Sixteen mutants of a nanobody against chromosomal protein MC1

The target is chromosomal protein MC1, and the chain used here may be one domain of it, numbered from its first residue: SNTRNFVLRDEEGNEHGVFTGKQPRQAALKAANRGDGTKSNPDVIRLRERGTKKVHVFKAWKEMVEAPKNRPDWMPEKISKPFVKKEKIEKIE
The starting nanobody, also numbered straight along its chain, is the first working design: QVKLQESGGGLVQPGGSLRLSCASSVPISSLVFTGWYRQAPGKQRELVAGILNGGEIKYADSVKGRFTISRDDAKNTVFLQMNSLTTEDTAVYYCNAIKLVGGTFEKYWGQGTQVTVSS

Co-folded model of the target and the binder:
């Protein structure tokens, strides 16, 4: 499998939760979807790839966007969508 | 691919209660919508209740005040508590999920669970 595993790090350096993805961005989007970030006040997500000392750091938020045209009739025209922006890679020692 | 498995259906007398569960193979938080539809014999499938990603809850008018939808993100499960059941609630209940993929919606359905309200 090409699926990679990432653990979420808190501000104290504790690790919990496992997010999967072929790339760090995919794992970050999953984490962003669980968070409460906004565009003006984004979350900071720190994901360490298991088996490495690399921590991928993202800004993460959710925005209301236009729903696709195939939305069910009862669904609102706008839906919540997660976004991430890569900030840096940190190395832990 | 999202796999959904319903449980909790059965036979119940009018005025009774049932609780349906829908286990998802993916986190509920990764889905735009998770909820329930039902289909009675000879009728079209209709929305019963659902939860949107932003937390908004939608109920069909016919079930408001009697049904309550909830979710347990740790267990990837959505529940439908059905109280004060009537014969009009008899139907196959389907769990439904919607995922945003590449700018369009992909819709997934469970196999359905029968709810029968009868004396």
């Amino acid at each position: 499998s090409n699926t990679r595993n990432f653990v979420l790090r808190d501000e104290e350096g504790n690790e919990h939760g496992v997010f999967t993805g072929k790339q760090p961005r995919q794992a970050a989007l999953k984490a962003a979807n669980r968070g409460d970030g906004t565009k003006s006040n984004p979350d900071v997500i720190r994901l360490r790839e298991r088996g490495t000392k690399k921590v991928h750091v993202f800004k993460a938020w959710k925005e209301m966007v236009e729903a696709p045209k195939n939305r069910p009739d009862w669904m609102p025209e706008k839906i919540s969508k997660p976004f991430v922006k890569k900030e840096k890679i940190e190395k832990i020692e | 691919q999202v796999k959904l498995q319903e449980s909790g259906g059965g036979l119940v007398q009018p005025g009774g209660s049932l609780r349906l569960s829908c286990a998802s193979s993916v986190p509920i938080s990764s889905l735009v919508f998770t909820g329930w539809y039902r289909q009675a014999p000879g009728k079209q499938r209709e929305l019963v209740a659902g939860i949107l990603n932003g937390g908004e809850i939608k109920y069909a008018d016919s079930v408001k005040g009697r049904f309550t939808i909830s979710r347990d993100d740790a267990k990837n499960t959505v529940f439908l508590q059905m109280n004060s059941l009537t014969t009009e609630d008899t139907a196959v209940y389907y769990c439904n999920a919607i995922k945003l993929v590449g700018g369009t919606f992909e819709k997934y359905w469970g196999q359905g669970t029968q709810v029968t309200v009868s004396s």
The structures and binding effects reported here are all computed, not measured, and however plausible they look they remain predictions.

Following Asn53→His, this binder is predicted to bind the target more weakly. Position 53 is in CDR2, where the binder's asparagine hydrogen-bonds to Asn33, a helix residue of the target. The histidine has no reliably modelled position, so that hydrogen bond has no dependable replacement. Histidine's ring is bulkier than asparagine's side chain, and a likely reason is that this spot has little room for it. The working design keeps Asn53.

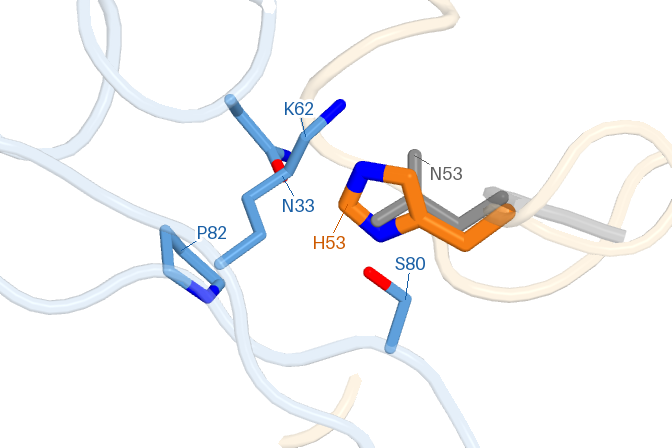
Close-up of Asn53→His, with the variant laid onto the earlier design's pose, the old side chain in gray, the new one in orange, and target residues Asn33, Lys62, Ser80 and Pro82 in blue. These views use one predicted model apiece and draw its polar contacts as dashes; only those that persist from model to model count as bonds in the text.

Looking at Leu100→Tyr + Gly103→Thr + Lys107→Tyr, the predicted binding verdict is favorable. All three positions are in CDR3. Tyr100 covers the same target residues as the leucine did, Pro68 and Lys81. Thr103, like the glycine, only grazes Pro68. The side chain of Tyr107 keeps the hydrogen bond that Lys107 made to the backbone of the target's Asn70, and adds packing against Pro72. Some CDR1 and CDR2 contacts disappear, namely the Ser29 backbone hydrogen bond to Asn33 and the packing of Leu52 on Met75 and Pro76. The extra aromatic surface beside the target's prolines probably helps, but the mutant doesn't show which substitution matters. All three carry forward in the new working design.

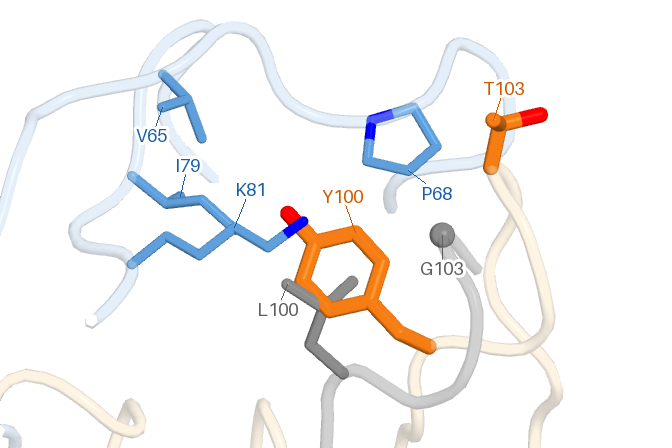
Close-up of Leu100→Tyr and Gly103→Thr, with target residues Val65, Pro68, Ile79 and Lys81.

Looked at Lys58→Ile today. Predicted call: does nothing to binding. Residue 58 is in CDR2, and its lysine lies against Trp74 of the target. The isoleucine lies against the same tryptophan. Both side chains can offer hydrocarbon surface to an aromatic ring, which may be why the exchange is neutral. It also suggests that the lysine's charge earns little here. The working design stays as it is, with Lys58.

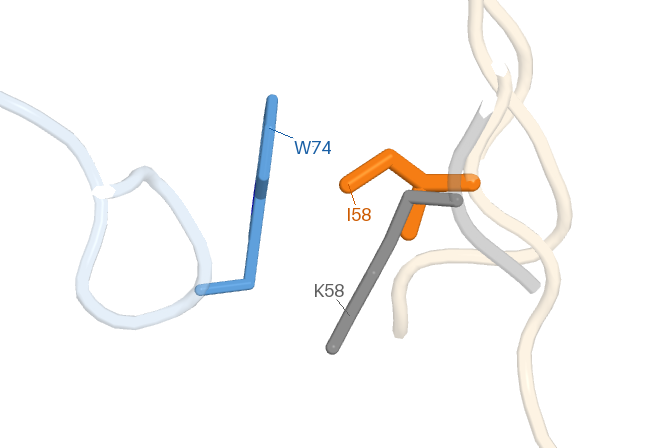
Close-up of Lys58→Ile, with target residue Trp74.

Following Asn53→His + Tyr100→Leu + Phe105→Leu, this binder is predicted to bind the target much more weakly. Before the change, Asn53 hydrogen-bonds to Asn33 and Tyr100 packs on Pro68 and Lys81. Phe105, in CDR3, lies over Pro68, Asn70, Arg71, Pro72, Met75 and Ile79 while its backbone hydrogen-bonds to Asn70. In the mutant, none of the three new side chains can be placed with confidence. Losing two aromatic rings from CDR3 is a plausible cause, though the shares of the three substitutions can't be separated. None is kept.

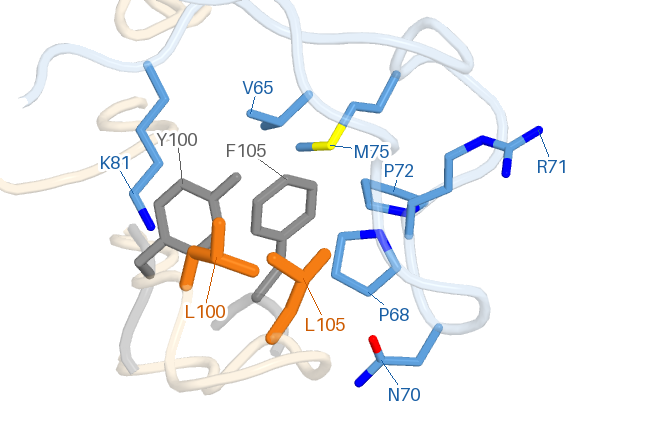
Close-up of Phe105→Leu and Tyr100→Leu, with target residues Val65, Pro68, Asn70, Arg71, Pro72, Met75 and Lys81.

Looking at Lys58→His + Ile98→Thr, the predicted binding verdict is unfavorable. In CDR2, His58 still lies against Trp74 and also reaches Pro76. In CDR3, Ile98 packs on the target's Pro72, while Thr98 has no steady contact with the target at all. Threonine is smaller and more polar than isoleucine, so a weaker grip on the proline is the likelier explanation. Because the two substitutions come together, the histidine can't be cleared of blame. The working design keeps Lys58 and Ile98.

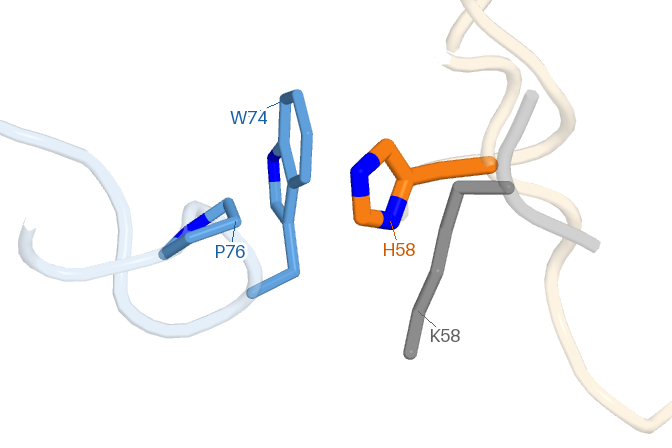
Close-up of Lys58→His, with target residues Trp74 and Pro76.

Looked at Leu52→Phe + Gly54→Asp today. Predicted call: enhances binding. Both positions are in CDR2. Leu52 packs on Trp74, and Phe52 covers Trp74 and Met75 together. Gly54 has no steady contact, whereas Asp54 lightly touches Asn33 and Ser80 of the target. Next to them, the unchanged Asn53 gives up its hydrogen bond to Asn33 and packs on that residue instead. The larger phenylalanine ring offers more nonpolar surface, which probably contributes, but the pair shares the credit. Both substitutions join the working design.

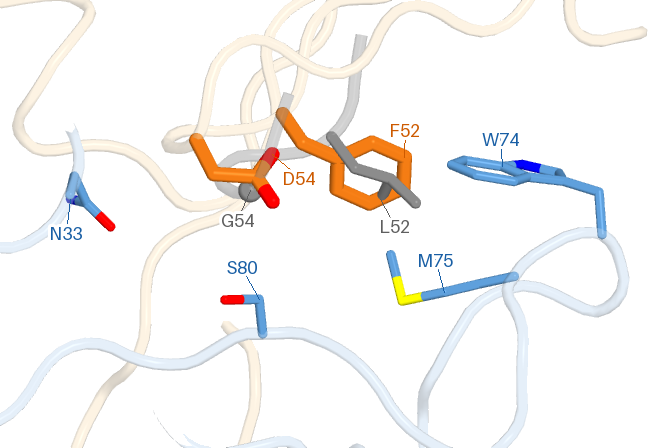
Close-up of Leu52→Phe and Gly54→Asp, with target residues Asn33, Trp74, Met75 and Ser80.

Following Ser29→Thr + Phe105→Leu, this binder is predicted to bind the target more weakly. In CDR1, Ser29 packs on the target's Lys30, and Thr29 trades that for a backbone hydrogen bond to Asn33. In CDR3, Leu105 still covers Pro68 and Arg71 and keeps the backbone hydrogen bond to Asn70, but it loses Pro72, Met75 and Ile79. New packing of Tyr37 on Trp74 and of Asp54 on Ser80 doesn't make up the difference. Leucine's smaller, non-aromatic side chain probably covers this patch less well, although Thr29 may also play a part. Both changes are dropped.

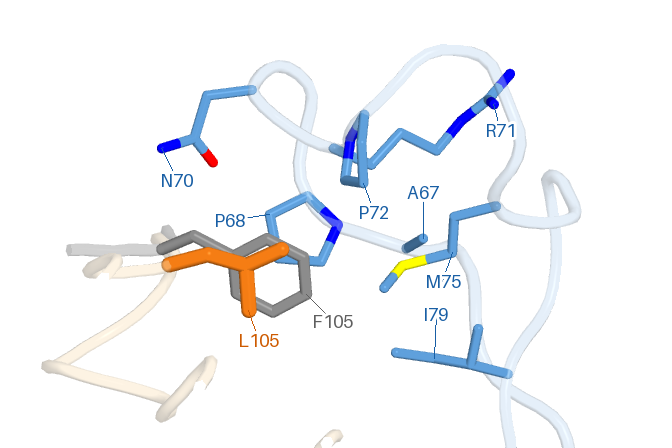
Close-up of Phe105→Leu, with target residues Ala67, Pro68, Asn70, Arg71, Pro72, Met75 and Ile79.

Looking at Asp54→Arg, the predicted binding verdict is unfavorable. The aspartate only skims Asn33 and Ser80, and the arginine packs on both more firmly, so contact alone would suggest a gain. However, the arginine also brings its positive charge close to the target's Lys62. Elsewhere, Asn53 loses its packing on Asn33, and the framework residue Asp73 loses its salt bridge with the target's Arg34. Repulsion between like charges is a reasonable explanation. Asp54 stays in the working design.

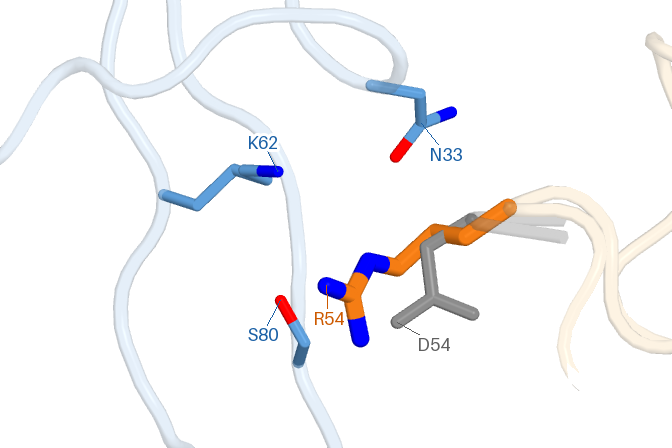
Close-up of Asp54→Arg, with target residues Asn33, Lys62 and Ser80.

Looked at Tyr100→Val today. Predicted call: reduces binding. This is a single substitution, so the effect belongs to position 100 in CDR3. The tyrosine packs on Pro68 and Lys81 of the target, and the valine holds neither of them steadily. Valine is much smaller and has no aromatic ring, so it probably leaves this part of the surface uncovered. The working design keeps Tyr100.

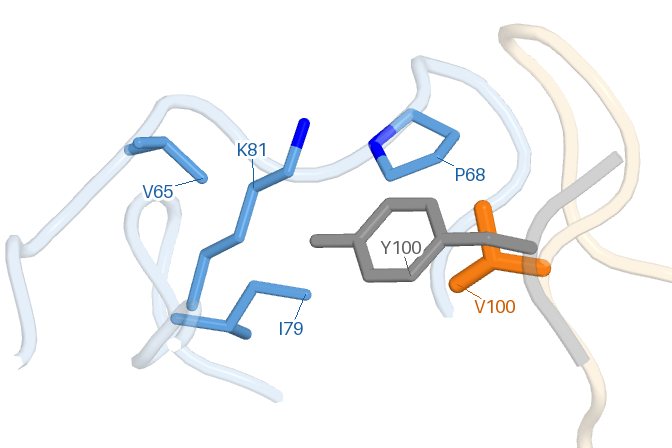
Close-up of Tyr100→Val, with target residues Val65, Pro68, Ile79 and Lys81.

Following Phe33→Tyr + Tyr100→Leu, this binder is predicted to bind the target more weakly. Position 33 is in CDR1, and its tyrosine packs on Trp74 just as the phenylalanine did. At position 100, the leucine still meets Pro68 but no longer packs on Lys81. Asp54 gains packing on Ser80. The reduced reach of the smaller leucine is the clearer loss, though an effect of the hydroxyl added at position 33 can't be excluded. The working design is unchanged, with Phe33 and Tyr100.

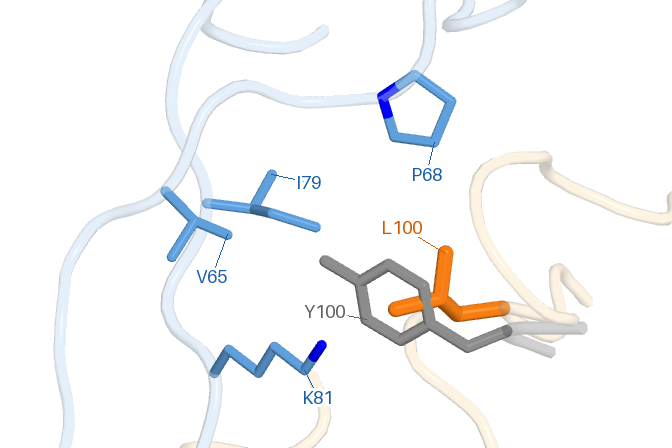
Close-up of Tyr100→Leu, with target residues Val65, Pro68, Ile79 and Lys81.

Looking at Pro27→Gln + Phe105→Glu, the predicted binding verdict is strongly unfavorable. Pro27, in CDR1, makes only slight contact with the target's Lys30. Phe105 has a far larger role, packing on Pro68, Arg71, Pro72, Met75 and Ile79 with its backbone bonded to Asn70. Neither Gln27 nor Glu105 settles into a position the model trusts. A charged glutamate is a poor match for a patch rich in proline, methionine and isoleucine, and that probably accounts for much of the loss, though the paired change prevents certainty. Pro27 and Phe105 remain.

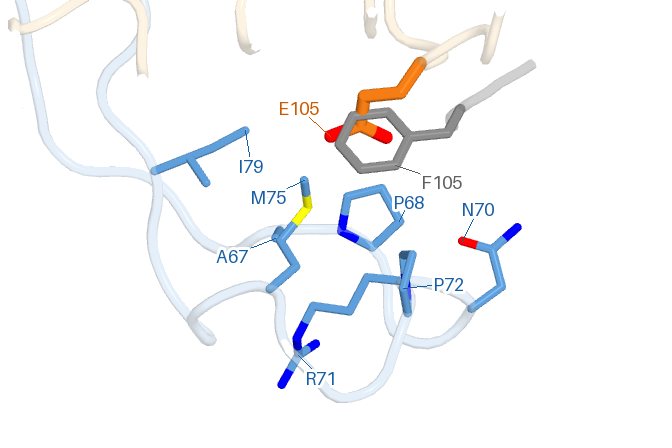
Close-up of Phe105→Glu, with target residues Ala67, Pro68, Asn70, Arg71, Pro72, Met75 and Ile79.

Looked at Phe33→Ile + Asn53→Ser today. Predicted call: does nothing to binding. Ile33 packs on Trp74 as Phe33 does, so the nonpolar contact survives without the aromatic ring. Ser53 only brushes Asn33, where the asparagine packs on it. The simplest inference is that neither the ring at 33 nor the full asparagine side chain at 53 is essential, unless two opposite effects happen to cancel. The working design keeps Phe33 and Asn53.

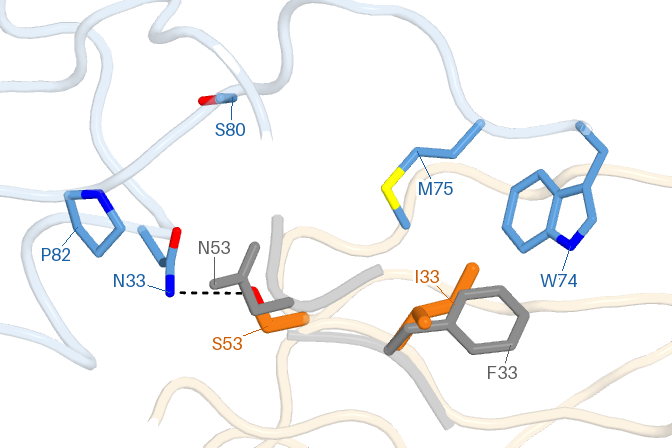
Close-up of Asn53→Ser and Phe33→Ile, with target residues Asn33, Trp74, Met75, Ser80 and Pro82.

Following Phe105→Leu + Tyr107→His, this binder is predicted to bind the target much more weakly. Leu105 holds on to Pro68, Arg71 and Met75 and to the backbone hydrogen bond with Asn70, but loses Pro72 and Ile79. His107 gives up the tyrosine side chain's hydrogen bond to the backbone of Asn70 and only grazes Pro72. Asp54 gains packing on Ser80 and Ile98 gains it on Trp74, without rescuing the mutant. Two neighboring CDR3 contacts with the target shrink together, which may explain the size of the loss. Phe105 and Tyr107 both stay.

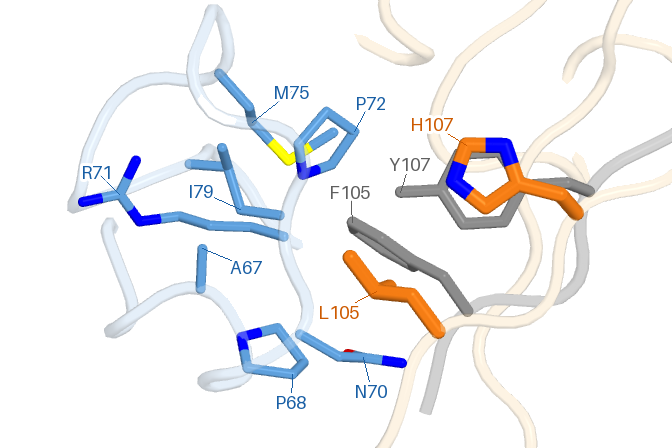
Close-up of Phe105→Leu and Tyr107→His, with target residues Ala67, Pro68, Asn70, Arg71, Pro72, Met75 and Ile79.

Looking at Ser29→Ala + Ser30→Ile + Phe33→Val, the predicted binding verdict is favorable. All three positions are in CDR1. Ala29 packs on Lys30 of the target, as the serine did. Ser30 has no steady contact, but Ile30 packs on Gln26. Val33 keeps the packing on Trp74 with a smaller side chain, and the framework residue Asp73 now packs on Lys30. The added nonpolar surface at position 30 is a likely contributor, but the three substitutions aren't tested apart. All of them enter the working design.

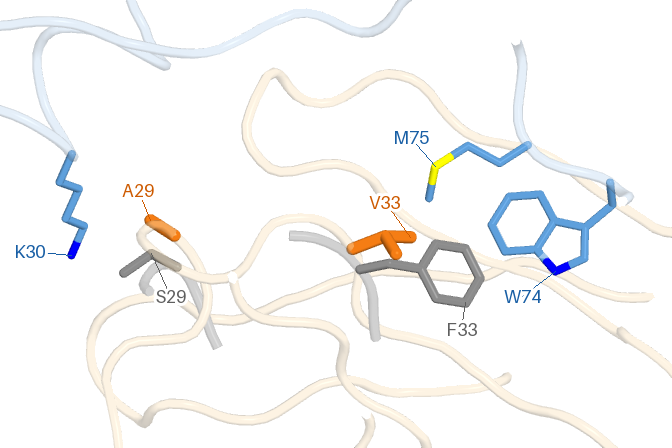
Close-up of Ser29→Ala and Phe33→Val, with target residues Lys30, Trp74 and Met75.

Looked at Asn53→Gly today. Predicted call: enhances binding. The asparagine packs on the target's Asn33, and the glycine, with no side chain beyond a hydrogen, scarcely meets it. The contacts therefore don't explain the gain, which comes despite a loss of packing. What the result does show is that a side chain at position 53 isn't needed in this setting. Gly53 is carried forward.

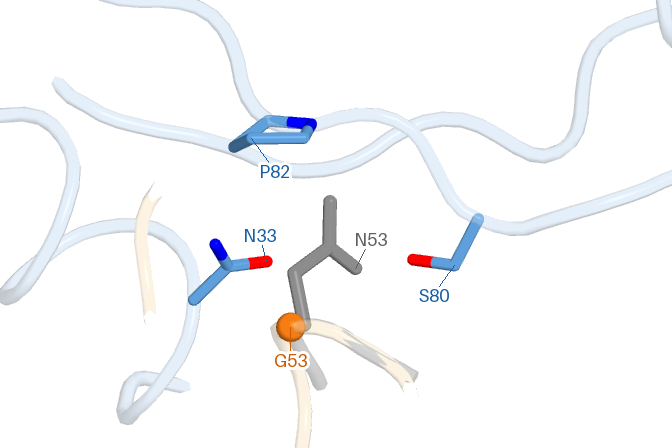
Close-up of Asn53→Gly, with target residues Asn33, Ser80 and Pro82.

Following Tyr100→Ser + Thr103→Val, this binder is predicted to bind the target more weakly. Ser100 loses the tyrosine's packing on Pro68 and keeps only a faint touch on Lys81. Val103 grazes Pro68 much as Thr103 did, so its contact hardly changes. The small, polar serine probably can't replace the tyrosine's broad ring, although the two changes aren't separated. Tyr100 and Thr103 stay.

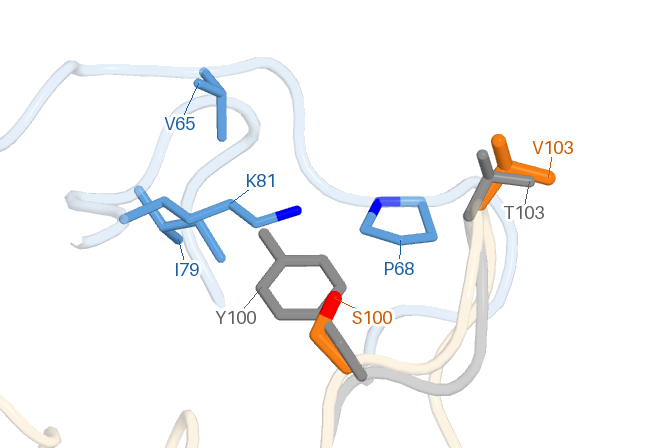
Close-up of Tyr100→Ser and Thr103→Val, with target residues Val65, Pro68, Ile79 and Lys81.

The overall best is therefore the mutant that brought in Gly53, together with the CDR1, CDR2 and CDR3 changes kept before it. It is predicted to bind far more strongly than the starting nanobody, and its modelled interface carries moderate confidence.

The final design reads: QVKLQESGGGLVQPGGSLRLSCASSVPIAILVVTGWYRQAPGKQRELVAGIFGDGEIKYADSVKGRFTISRDDAKNTVFLQMNSLTTEDTAVYYCNAIKYVGTTFEYYWGQGTQVTVSS

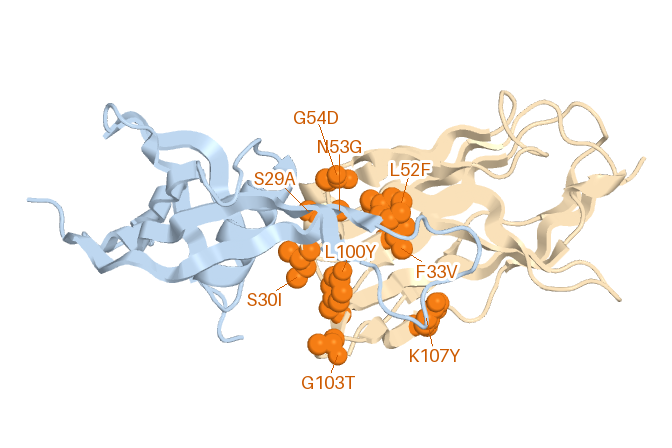
The whole final complex, with the target in pale blue, the binder in pale orange, and the side chains that differ from the start shown as orange spheres.

For this target, the predictions favor a broad nonpolar and aromatic CDR3 surface laid over Pro68, Arg71, Pro72, Met75 and Ile79. Position 105 wants phenylalanine: leucine and glutamate both appear only in weaker mutants, though always beside another change. Position 100 wants tyrosine. Valine alone weakens binding there, and leucine and serine fare no better in combinations. Tyrosine at 107 can pair a hydrogen bond to the backbone of Asn70 with packing on Pro72, and isoleucine at 98 also covers Pro72, but the evidence for both comes from joint changes.

Around the target's Trp74, the predictions favor nonpolar contact without demanding one particular residue. Phenylalanine suits position 52, on the evidence of a paired change. Position 33 accepts valine or isoleucine in place of phenylalanine, and position 58 works equally well with lysine or isoleucine. In CDR1, alanine at 29 and isoleucine at 30 belong to a favorable trio, so their separate worth is open.

Near Asn33, position 53 is best kept small: glycine helps and histidine hurts, each tested alone. Position 54 is better acidic than basic, since arginine there sits close to Lys62. The things to avoid are added positive charge beside the target's lysines, a charged side chain in the patch under Phe105, and small replacements for the large CDR3 aromatics.